The starting design is an antibody Fv modelled against a DUF4287 domain-containing protein from Actinomycetes, where it sits over a loop and the helices on either side. All structures and binding effects described here are computed, not measured.

Target: MSQFRSVQTQQTHESLIDRLPKVTGHDLAHWLQRVEEGPGLLRFAERVNWLRDEHNLPHNYAAALVHEADLRRRAIKV

Starting design: VH: QVQLVESGGGVVQPGGSLRLSCAASGFTSSSYFMHWVRQVPGKGLEWVAIILIKSGRKYYADSVQGRFTISRDNSKKTLFLRMNSLRAEDTAVYYCAKGIGPRAYFAYWGQGTLVTVSS VL: DIQMTQSPSTLSASVGDRVTITCRASQGIRNYLAWYQQKPGKAPKLLIYKASSLQSGVPSRFSGSGSGTEFTLTITSLQPEDFATYYCQQNSDKFTFGQGTKVEIK

Here is the predicted structure of the unmutated complex.
């Protein structure tokens, strides 16, 4: 059953965001502020690298955080 | 008291090379990102390069990518810009600049150093 | 690349006038916008950051507004020291400047 394998091998975006406070010791609002205060590099990989290098986030959490910030940016527009 | 002082400008022929320096004082060494910004005399401003303080990652404007290299010394008090394969359109006053924090709201500028590329 | 377009390119005004300068971004930059003043032979001076926040030491006659793609710098009562060139600059994706607006005496 490919559905079971897909569920087992994928962490949903929401699951990573929900675990972020426990893994990092800081809530989502804290991290979104850190993204806002970053150096103005919009490319996804550059923003992920900023969070990993400057704030020592694991890659999957840094990627989830940048994606969440992008989702909220699009929602504010509408 | 924050100070930025550029040096190393001068006259150079097309295809030549030059190295600019920026001495920075009055900053905490680990808190800020350093940039080069240039201005053609009597014209507008163009961002050139940034170096990230902790990681040392470097990013460039498309107009200089592959020709210019931003760097800093181990004391983190001197910023450099090595310029290779210089062109007439690189003629400008070169400023080093930094923001109050990581985002580039340039609150601090040097006085600039003139680079003239002409035959 | 995010292009920044200022208008007008040149503006003639008298002391005491209300002056408005517009800056437009080629795509949305939220509030990641700065305004600078530059006088001949000098480095730029930061006036406004985050589109509307006044930098320390800048007179309150300067104000910024806007978000997304359209931004405005306003000087509510122009003073003799305000004759200068003004630049907007985005920092949403790298860092690009507008072409400048020269404010000159009428």
């Amino acid at each position: 059953m490919s559905q079971f394998r897909s569920v087992q091998t994928q962490q949903t975006h929401e699951s990573l965001i929900d675990r972020l406070p426990k893994v990092t010791g800081h809530d989502l609002a804290h991290w979104l502020q850190r993204v806002e205060e970053g150096p103005g590099l919009l490319r996804f990989a550059e923003r992920v690298n900023w969070l990993r290098d400057e704030h020592n986030l694991p890659h999957n959490y840094a990627a989830a955080l940048v994606h969440e910030a992008d989702l909220r940016r699009r929602a504010i527009k509408v | 008291q924050v100070q930025l002082v550029e040096s190393g400008g001068g006259v150079v022929q097309p295809g030549g090379s030059l190295r600019l320096s920026c001495a920075a004082s009055g900053f905490t060494s680990s808190s800020y990102f350093m940039h080069w910004v240039r201005q053609v005399p009597g014209k507008g401003l163009e961002w050139v390069a940034i170096i990230l303080i902790k990681s040392g990652r470097k990013y460039y404007a498309d107009s200089v990518q592959g020709r210019f290299t931003i760097s800093r010394d181990n004391s983190k008090k001197t910023l450099f810009l090595r310029m290779n394969s210089l062109r007439a359109e690189d003629t400008a006053v070169y400023y080093c600049a930094k923001g109050i924090g990581p985002r580039a709201y340039f609150a601090y500028w040097g006085q600039g150093t003139l680079v003239t590329v002409s035959s | 690349d995010i292009q920044m377009t200022q208008s007008p390119s040149t503006l003639s005004a008298s002391v005491g006038d209300r002056v408005t300068i517009t800056c437009r971004a080629s795509q949305g930059i939220r509030n990641y916008l700065a305004w600078y003043q530059q006088k001949p032979g000098k480095a730029p001076k930061l006036l406004i950051y985050k589109a509307s926040s006044l930098q320390s030491g800048v007179p309150s006659r300067f104000s910024g507004s806007g978000s997304g793609t359209e931004f405005t710098l306003t000087i509510t009562s122009l003073q003799p020291e305000d004759f200068a060139t003004y630049y907007c600059q985005q920092n949403s994706d790298k860092f690009t400047f507008g072409q400048g607006t020269k404010v000159e005496i009428k």

Numbering runs sequentially along each chain, and residues not marked heavy or light are the target's. The binder's CDR3 loops meet the target loop from G38 to L42. Heavy CDR1 and CDR2 face the helix bearing W50, D53 and E54, while light CDR1 reaches E36 and R73. Each design is built on the best so far, the incumbent, and compared with it.

With heavy F33→E and heavy R57→Y, computed binding goes down. The phenylalanine rested on W50, and the arginine lay against N49 and formed a salt bridge with D53. No reliable pose emerges, but trading away a ring and a positive charge plausibly suits this acidic helix poorly.

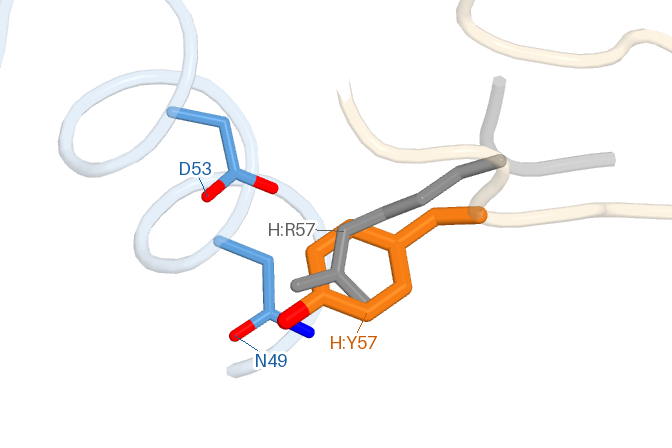
Heavy R57→Y beside N49 and D53, with the old side chain gray, the new one orange and the target's residues blue. Throughout, dashed lines are the polar contacts of just the one model drawn; a bond that most other predictions lack is treated as absent in the text.

Heavy L52→I, heavy P102→F and light F95→L together are expected to hurt. Heavy L52 had no steady contact, but heavy P102 fitted against G38 and W50, and light F95 covered P39 and G40. The variant's placement is uncertain, so crowding by the new ring is only a guess.

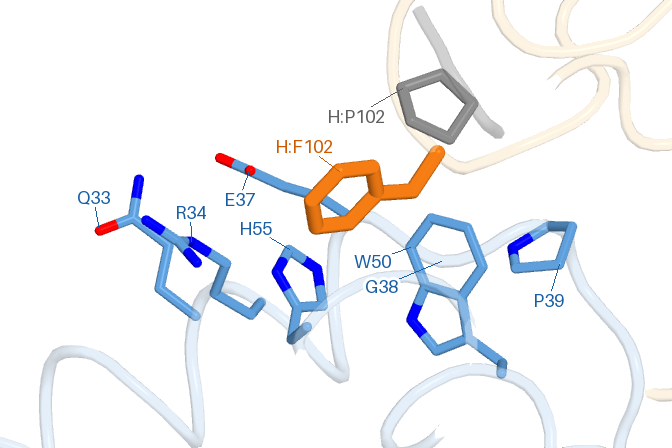
Heavy P102→F, laid onto the earlier design's pose, near G38, P39 and W50.

For heavy P102→L with heavy R103→Q, the predicted effect is negative. The proline goes, along with an arginine that hydrogen-bonded to the backbone at E36 and G38. Glutamine is shorter and neutral, though the model is too unsure to show what it does.

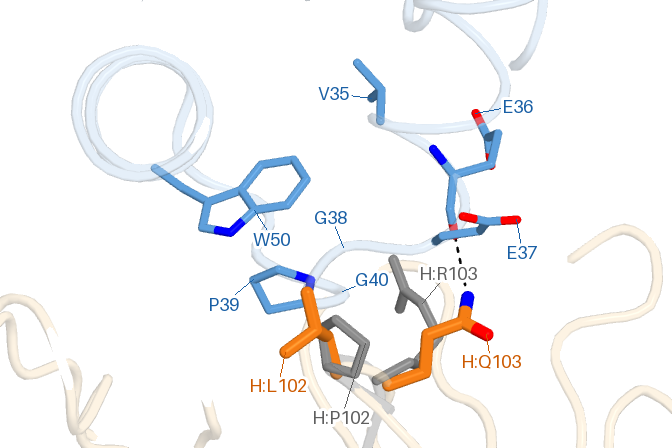
Heavy R103→Q and P102→L beside V35 through G40 and W50.

Pairing heavy R57→V with light N91→S makes predicted binding weaker. Valine cannot form the salt bridge to D53, whereas the asparagine only grazed G40. The lost charge is a likely cause, but there is no dependable pose to check.

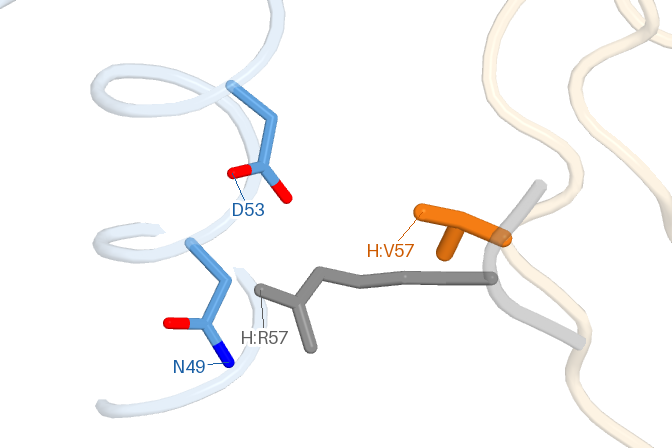
Heavy R57→V, laid onto the earlier design's pose, near N49 and D53.

The combination of heavy P102→T and light N91→Q is computed to be unfavorable. Threonine is small, yet lacks the ring that stiffened heavy CDR3 against G38 and W50, so shape may matter here as well as size. The new contacts remain unresolved.

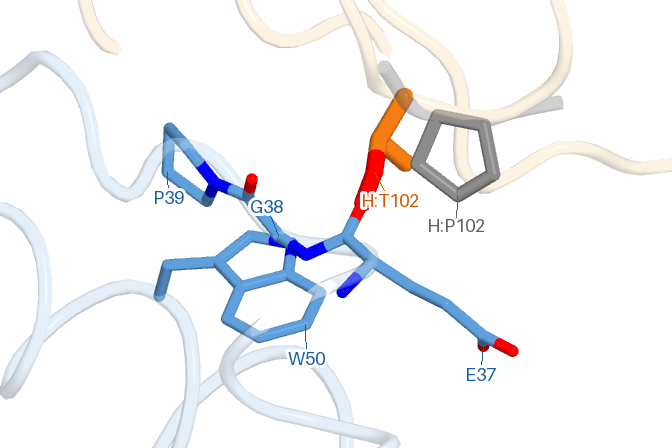
Heavy P102→T near E37, G38, P39 and W50.

With heavy P102→T, heavy R103→L and light R30→S, predicted binding is weaker. Leucine's side chain cannot hydrogen-bond to the target backbone. Serine removes light R30's awkward proximity to R73, but also its salt bridge with E36. Without a trustworthy pose, these effects cannot be untangled.

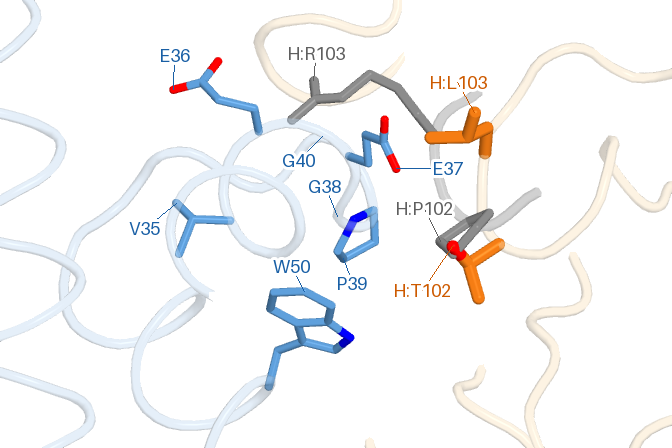
Heavy R103→L and P102→T beside V35 through G40 and W50.

Light N91→Y plus light F95→G has a negative predicted effect. Glycine strips away the ring covering P39 and G40, while tyrosine adds bulk where asparagine just brushed G40. The model cannot place this design with confidence.

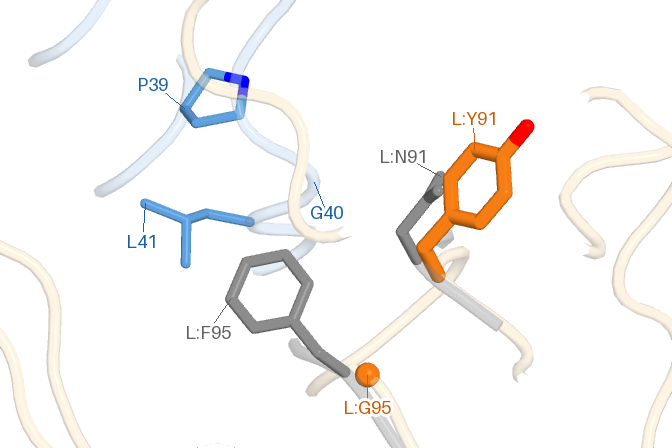
Light F95→G and N91→Y, laid onto the earlier design's pose, near P39, G40 and L41.

With heavy I53→S and light S92→D, computed binding goes up. Light S92 skimmed G40 and L42; the aspartate forms a salt bridge with R73. Heavy position 53 goes from no steady contact to a faint one with E54, and heavy K54 and light D93 gain hydrogen bonds to the target backbone. The charge pair is a plausible contributor, and both mutations enter the incumbent.

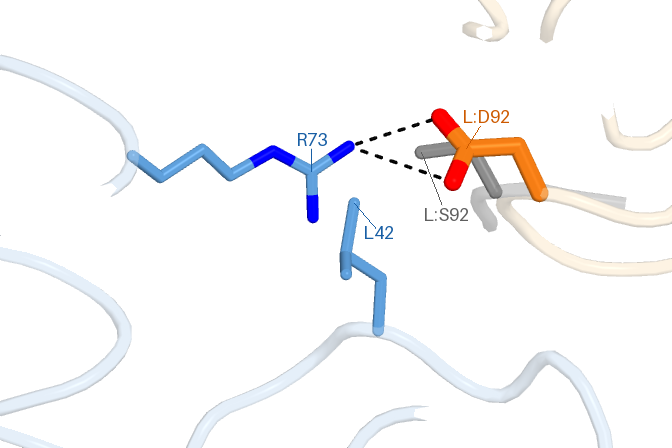
Light S92→D with L42 and R73.

Heavy F33→L with light K94→Y leaves predicted binding about the same. Tyrosine keeps the lysine's backbone bond to G40, settles against L41 and E46, and hydrogen-bonds to E46. Leucine keeps the phenylalanine's contact with P39 but loses W50, and light D92's bridge to R73 disappears. Gains and losses may cancel, and the incumbent stays.

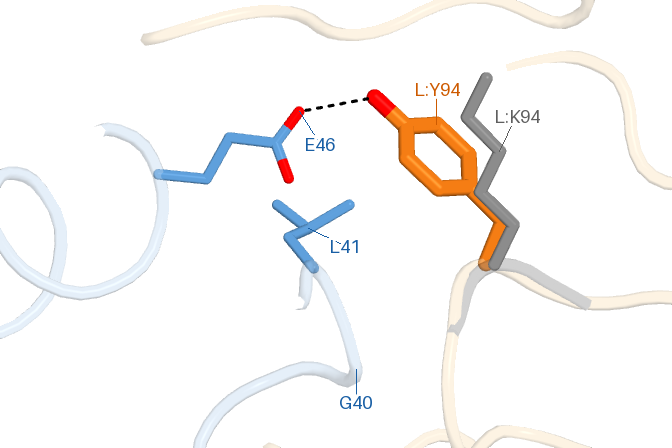
Light K94→Y with G40, L41 and E46.

Combining light R30→D, D93→S and K94→Y makes predicted binding stronger. Light position 30 gives up its salt bridge with E36 for one with R73, turning a like-charge encounter into an attraction. The tyrosine lies against L41 and L42 and hydrogen-bonds to E46, while the serine loses most of the aspartate's hold on L42. Their separate shares are unknown, and all three are carried forward.

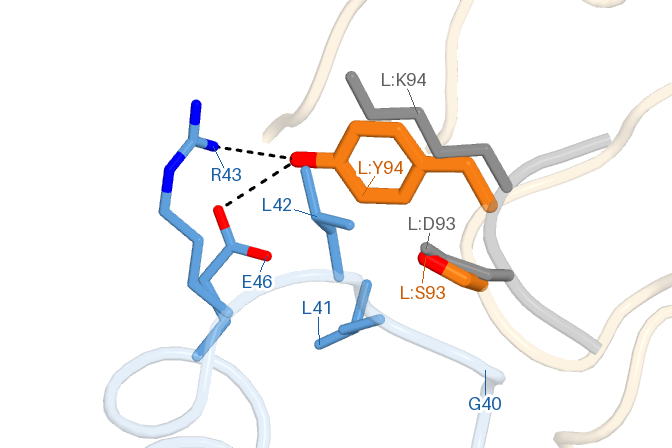
Light K94→Y and D93→S among G40, L41, L42, R43 and E46.

For heavy F33→Y with heavy A104→P, the predicted effect is positive. Tyrosine keeps the ring against P39, and its hydroxyl adds hydrogen bonds to W50 and E54. Proline meets P39 where alanine had no steady contact, and may stiffen the loop. Heavy P102 also regains W50, which it had lost in the previous design, and light D92 picks up a salt bridge with R47. This becomes the incumbent.

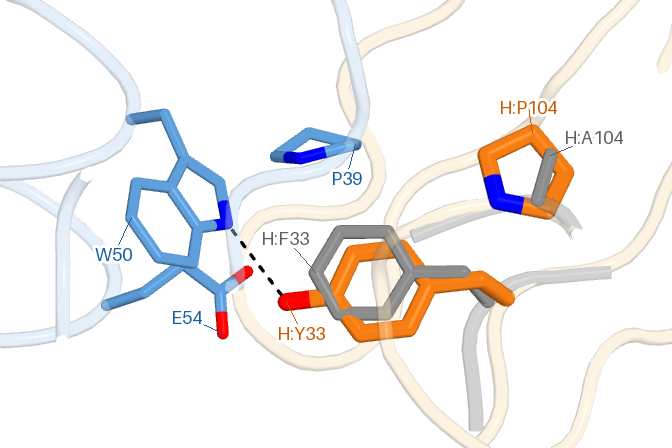
Heavy F33→Y and A104→P around P39, W50 and E54.

Heavy R103→M with light D30→E is computed to be unfavorable. Glutamate preserves the salt bridge to R73, but methionine merely leans on E37, losing the arginine's hydrogen bonds to the backbone from E36 to G38. Heavy P102 also slips off G38 and P39. This points to the arginine as an anchor for its loop.

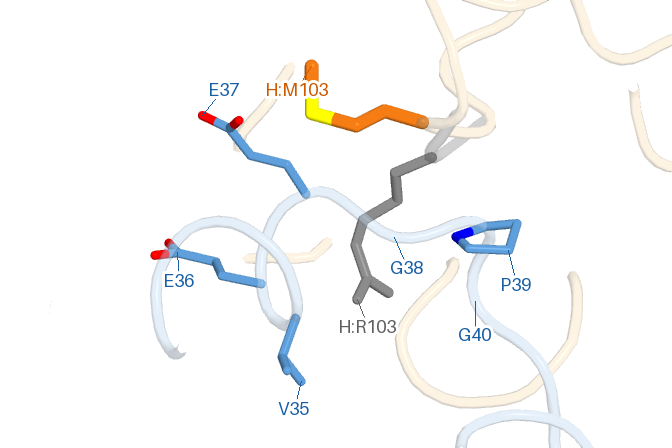
Heavy R103→M beside the stretch from V35 to G40.

With heavy Y33→S and heavy Y59→D, computed binding goes down sharply. Serine is too short to replace a tyrosine spanning P39, W50 and E54. Aspartate puts a negative charge where the other tyrosine lay against L41 and the acidic E46. Either could be costly, and no credible pose is found.

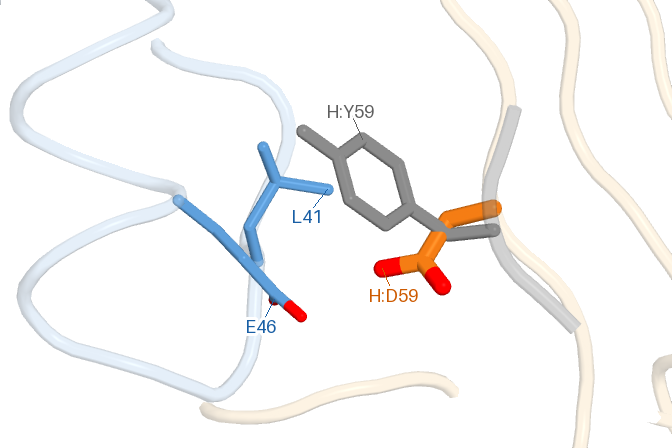
Heavy Y59→D, laid onto the earlier design's pose, near L41 and E46.

Together, heavy L52→F, light D92→Y and light F95→Y are expected to hurt. The phenylalanine extends leucine's contact with P39 to L41, W50 and E54, but heavy Y33 loses P39. Light Y95 gains a hydrogen bond to the P39 backbone and lets go of G40. Light Y92 only rests on R73, and the lost salt bridges to R47 and R73 may outweigh the extra packing.

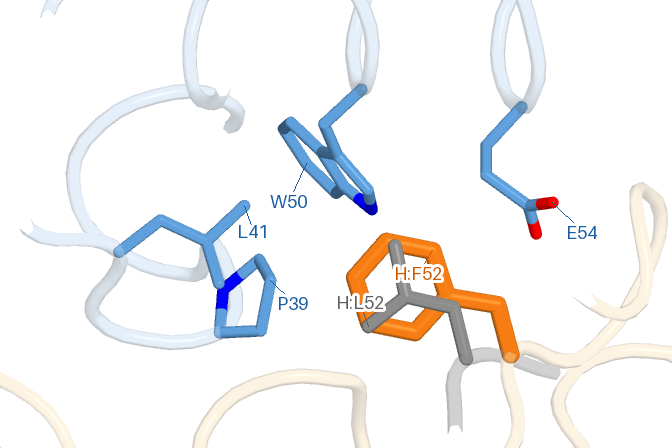
Heavy L52→F among P39, L41, W50 and E54.

Heavy Y33→L, I50→F and S53→R have a negative predicted effect. The phenylalanine reaches P39 and L41, and the arginine pairs with E54, where their predecessors made only glancing contact. However, leucine forfeits the hydrogen bonds to W50 and E54, and heavy L52 and P102 lose P39. The additions apparently fail to compensate.

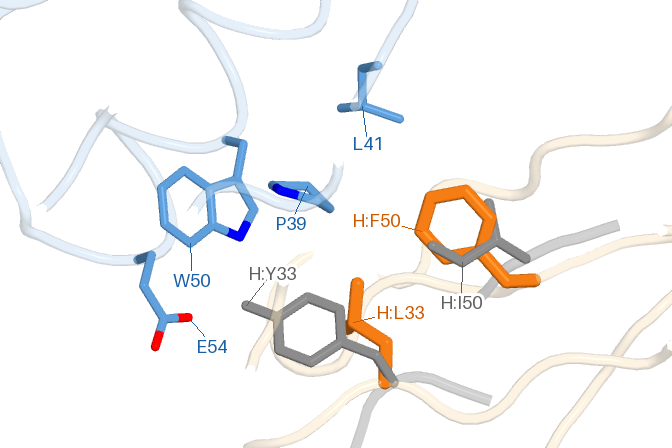
Heavy Y33→L and I50→F near P39, L41, W50 and E54.

With heavy K54→R and light D30→V, computed binding is essentially unchanged. Arginine stays against E54 and adds a hydrogen bond through its backbone. Valine still touches R73 without the salt bridge, light G28 gains a hydrogen bond to R73, and light D92 loses R47. Light D30's charge therefore seems dispensable in this setting, though the incumbent stays.

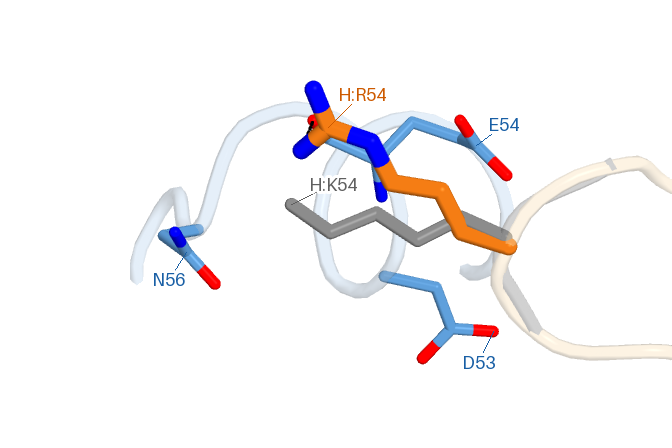
Heavy K54→R beside D53, E54 and N56.

Heavy K54→Y paired with light Y94→F makes predicted binding weaker. Heavy Y54 keeps the contact with E54 and adds a backbone hydrogen bond. Light F94 retains the contacts from G40 to L42 but cannot hydrogen-bond to R43 and E46 as the tyrosine did. The missing hydroxyl is a likely cause, though removing a positive charge near E54 could also matter.

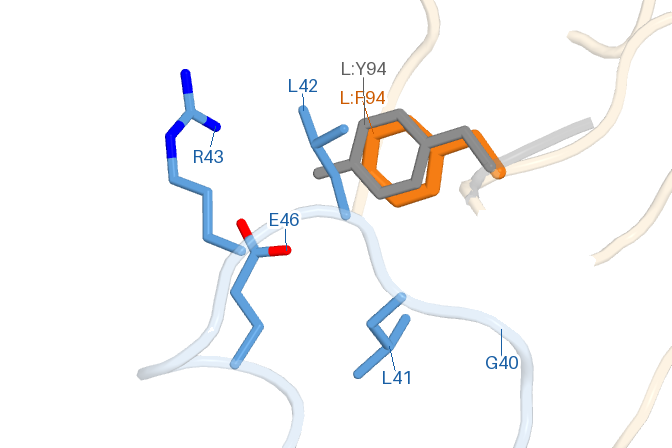
Light Y94→F among G40, L41, L42, R43 and E46.

The best design overall carries heavy F33→Y, I53→S and A104→P, with light R30→D, S92→D, D93→S and K94→Y. Its predicted binding is far stronger than the starting design's, and its interface is modelled with confidence.

Final design: VH: QVQLVESGGGVVQPGGSLRLSCAASGFTSSSYYMHWVRQVPGKGLEWVAIILSKSGRKYYADSVQGRFTISRDNSKKTLFLRMNSLRAEDTAVYYCAKGIGPRPYFAYWGQGTLVTVSS VL: DIQMTQSPSTLSASVGDRVTITCRASQGIDNYLAWYQQKPGKAPKLLIYKASSLQSGVPSRFSGSGSGTEFTLTITSLQPEDFATYYCQQNDSYFTFGQGTKVEIK

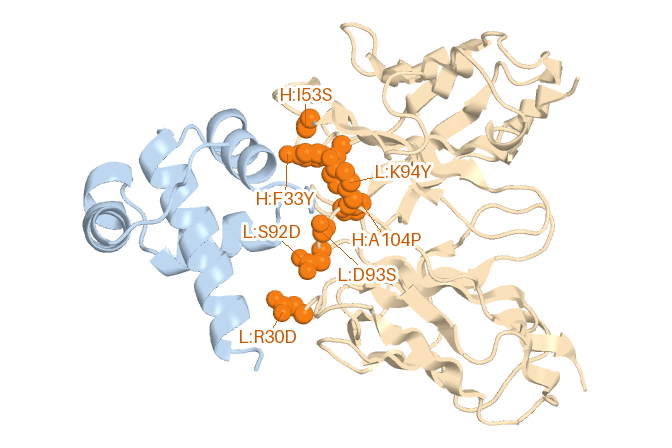
The whole final complex, with the target pale blue, the binder pale orange and side chains that differ from the start as orange spheres.

Mutations were always made in groups, so the lessons about single positions are inferences. The predictions favor enclosing the target loop around P39 with rings: prolines at heavy 102 and 104, phenylalanine at light 95, and tyrosine at heavy 59 against L41. Tyrosine particularly suits heavy 33 and light 94, where the ring covers the loop and the hydroxyl reaches W50 and E54, or R43 and E46.

Around that core, they favor arginine at heavy 103 for the backbone from E36 to G38, arginine at heavy 57 for D53, and aspartate at light 92 for R47 and R73. Light 30 appears to accept aspartate or valine beside R73. They argue against placing like charges together, replacing heavy P102 or either arginine, removing the hydroxyls at heavy 33 and light 94, and adding bulk at the expense of existing hydrogen bonds and salt bridges.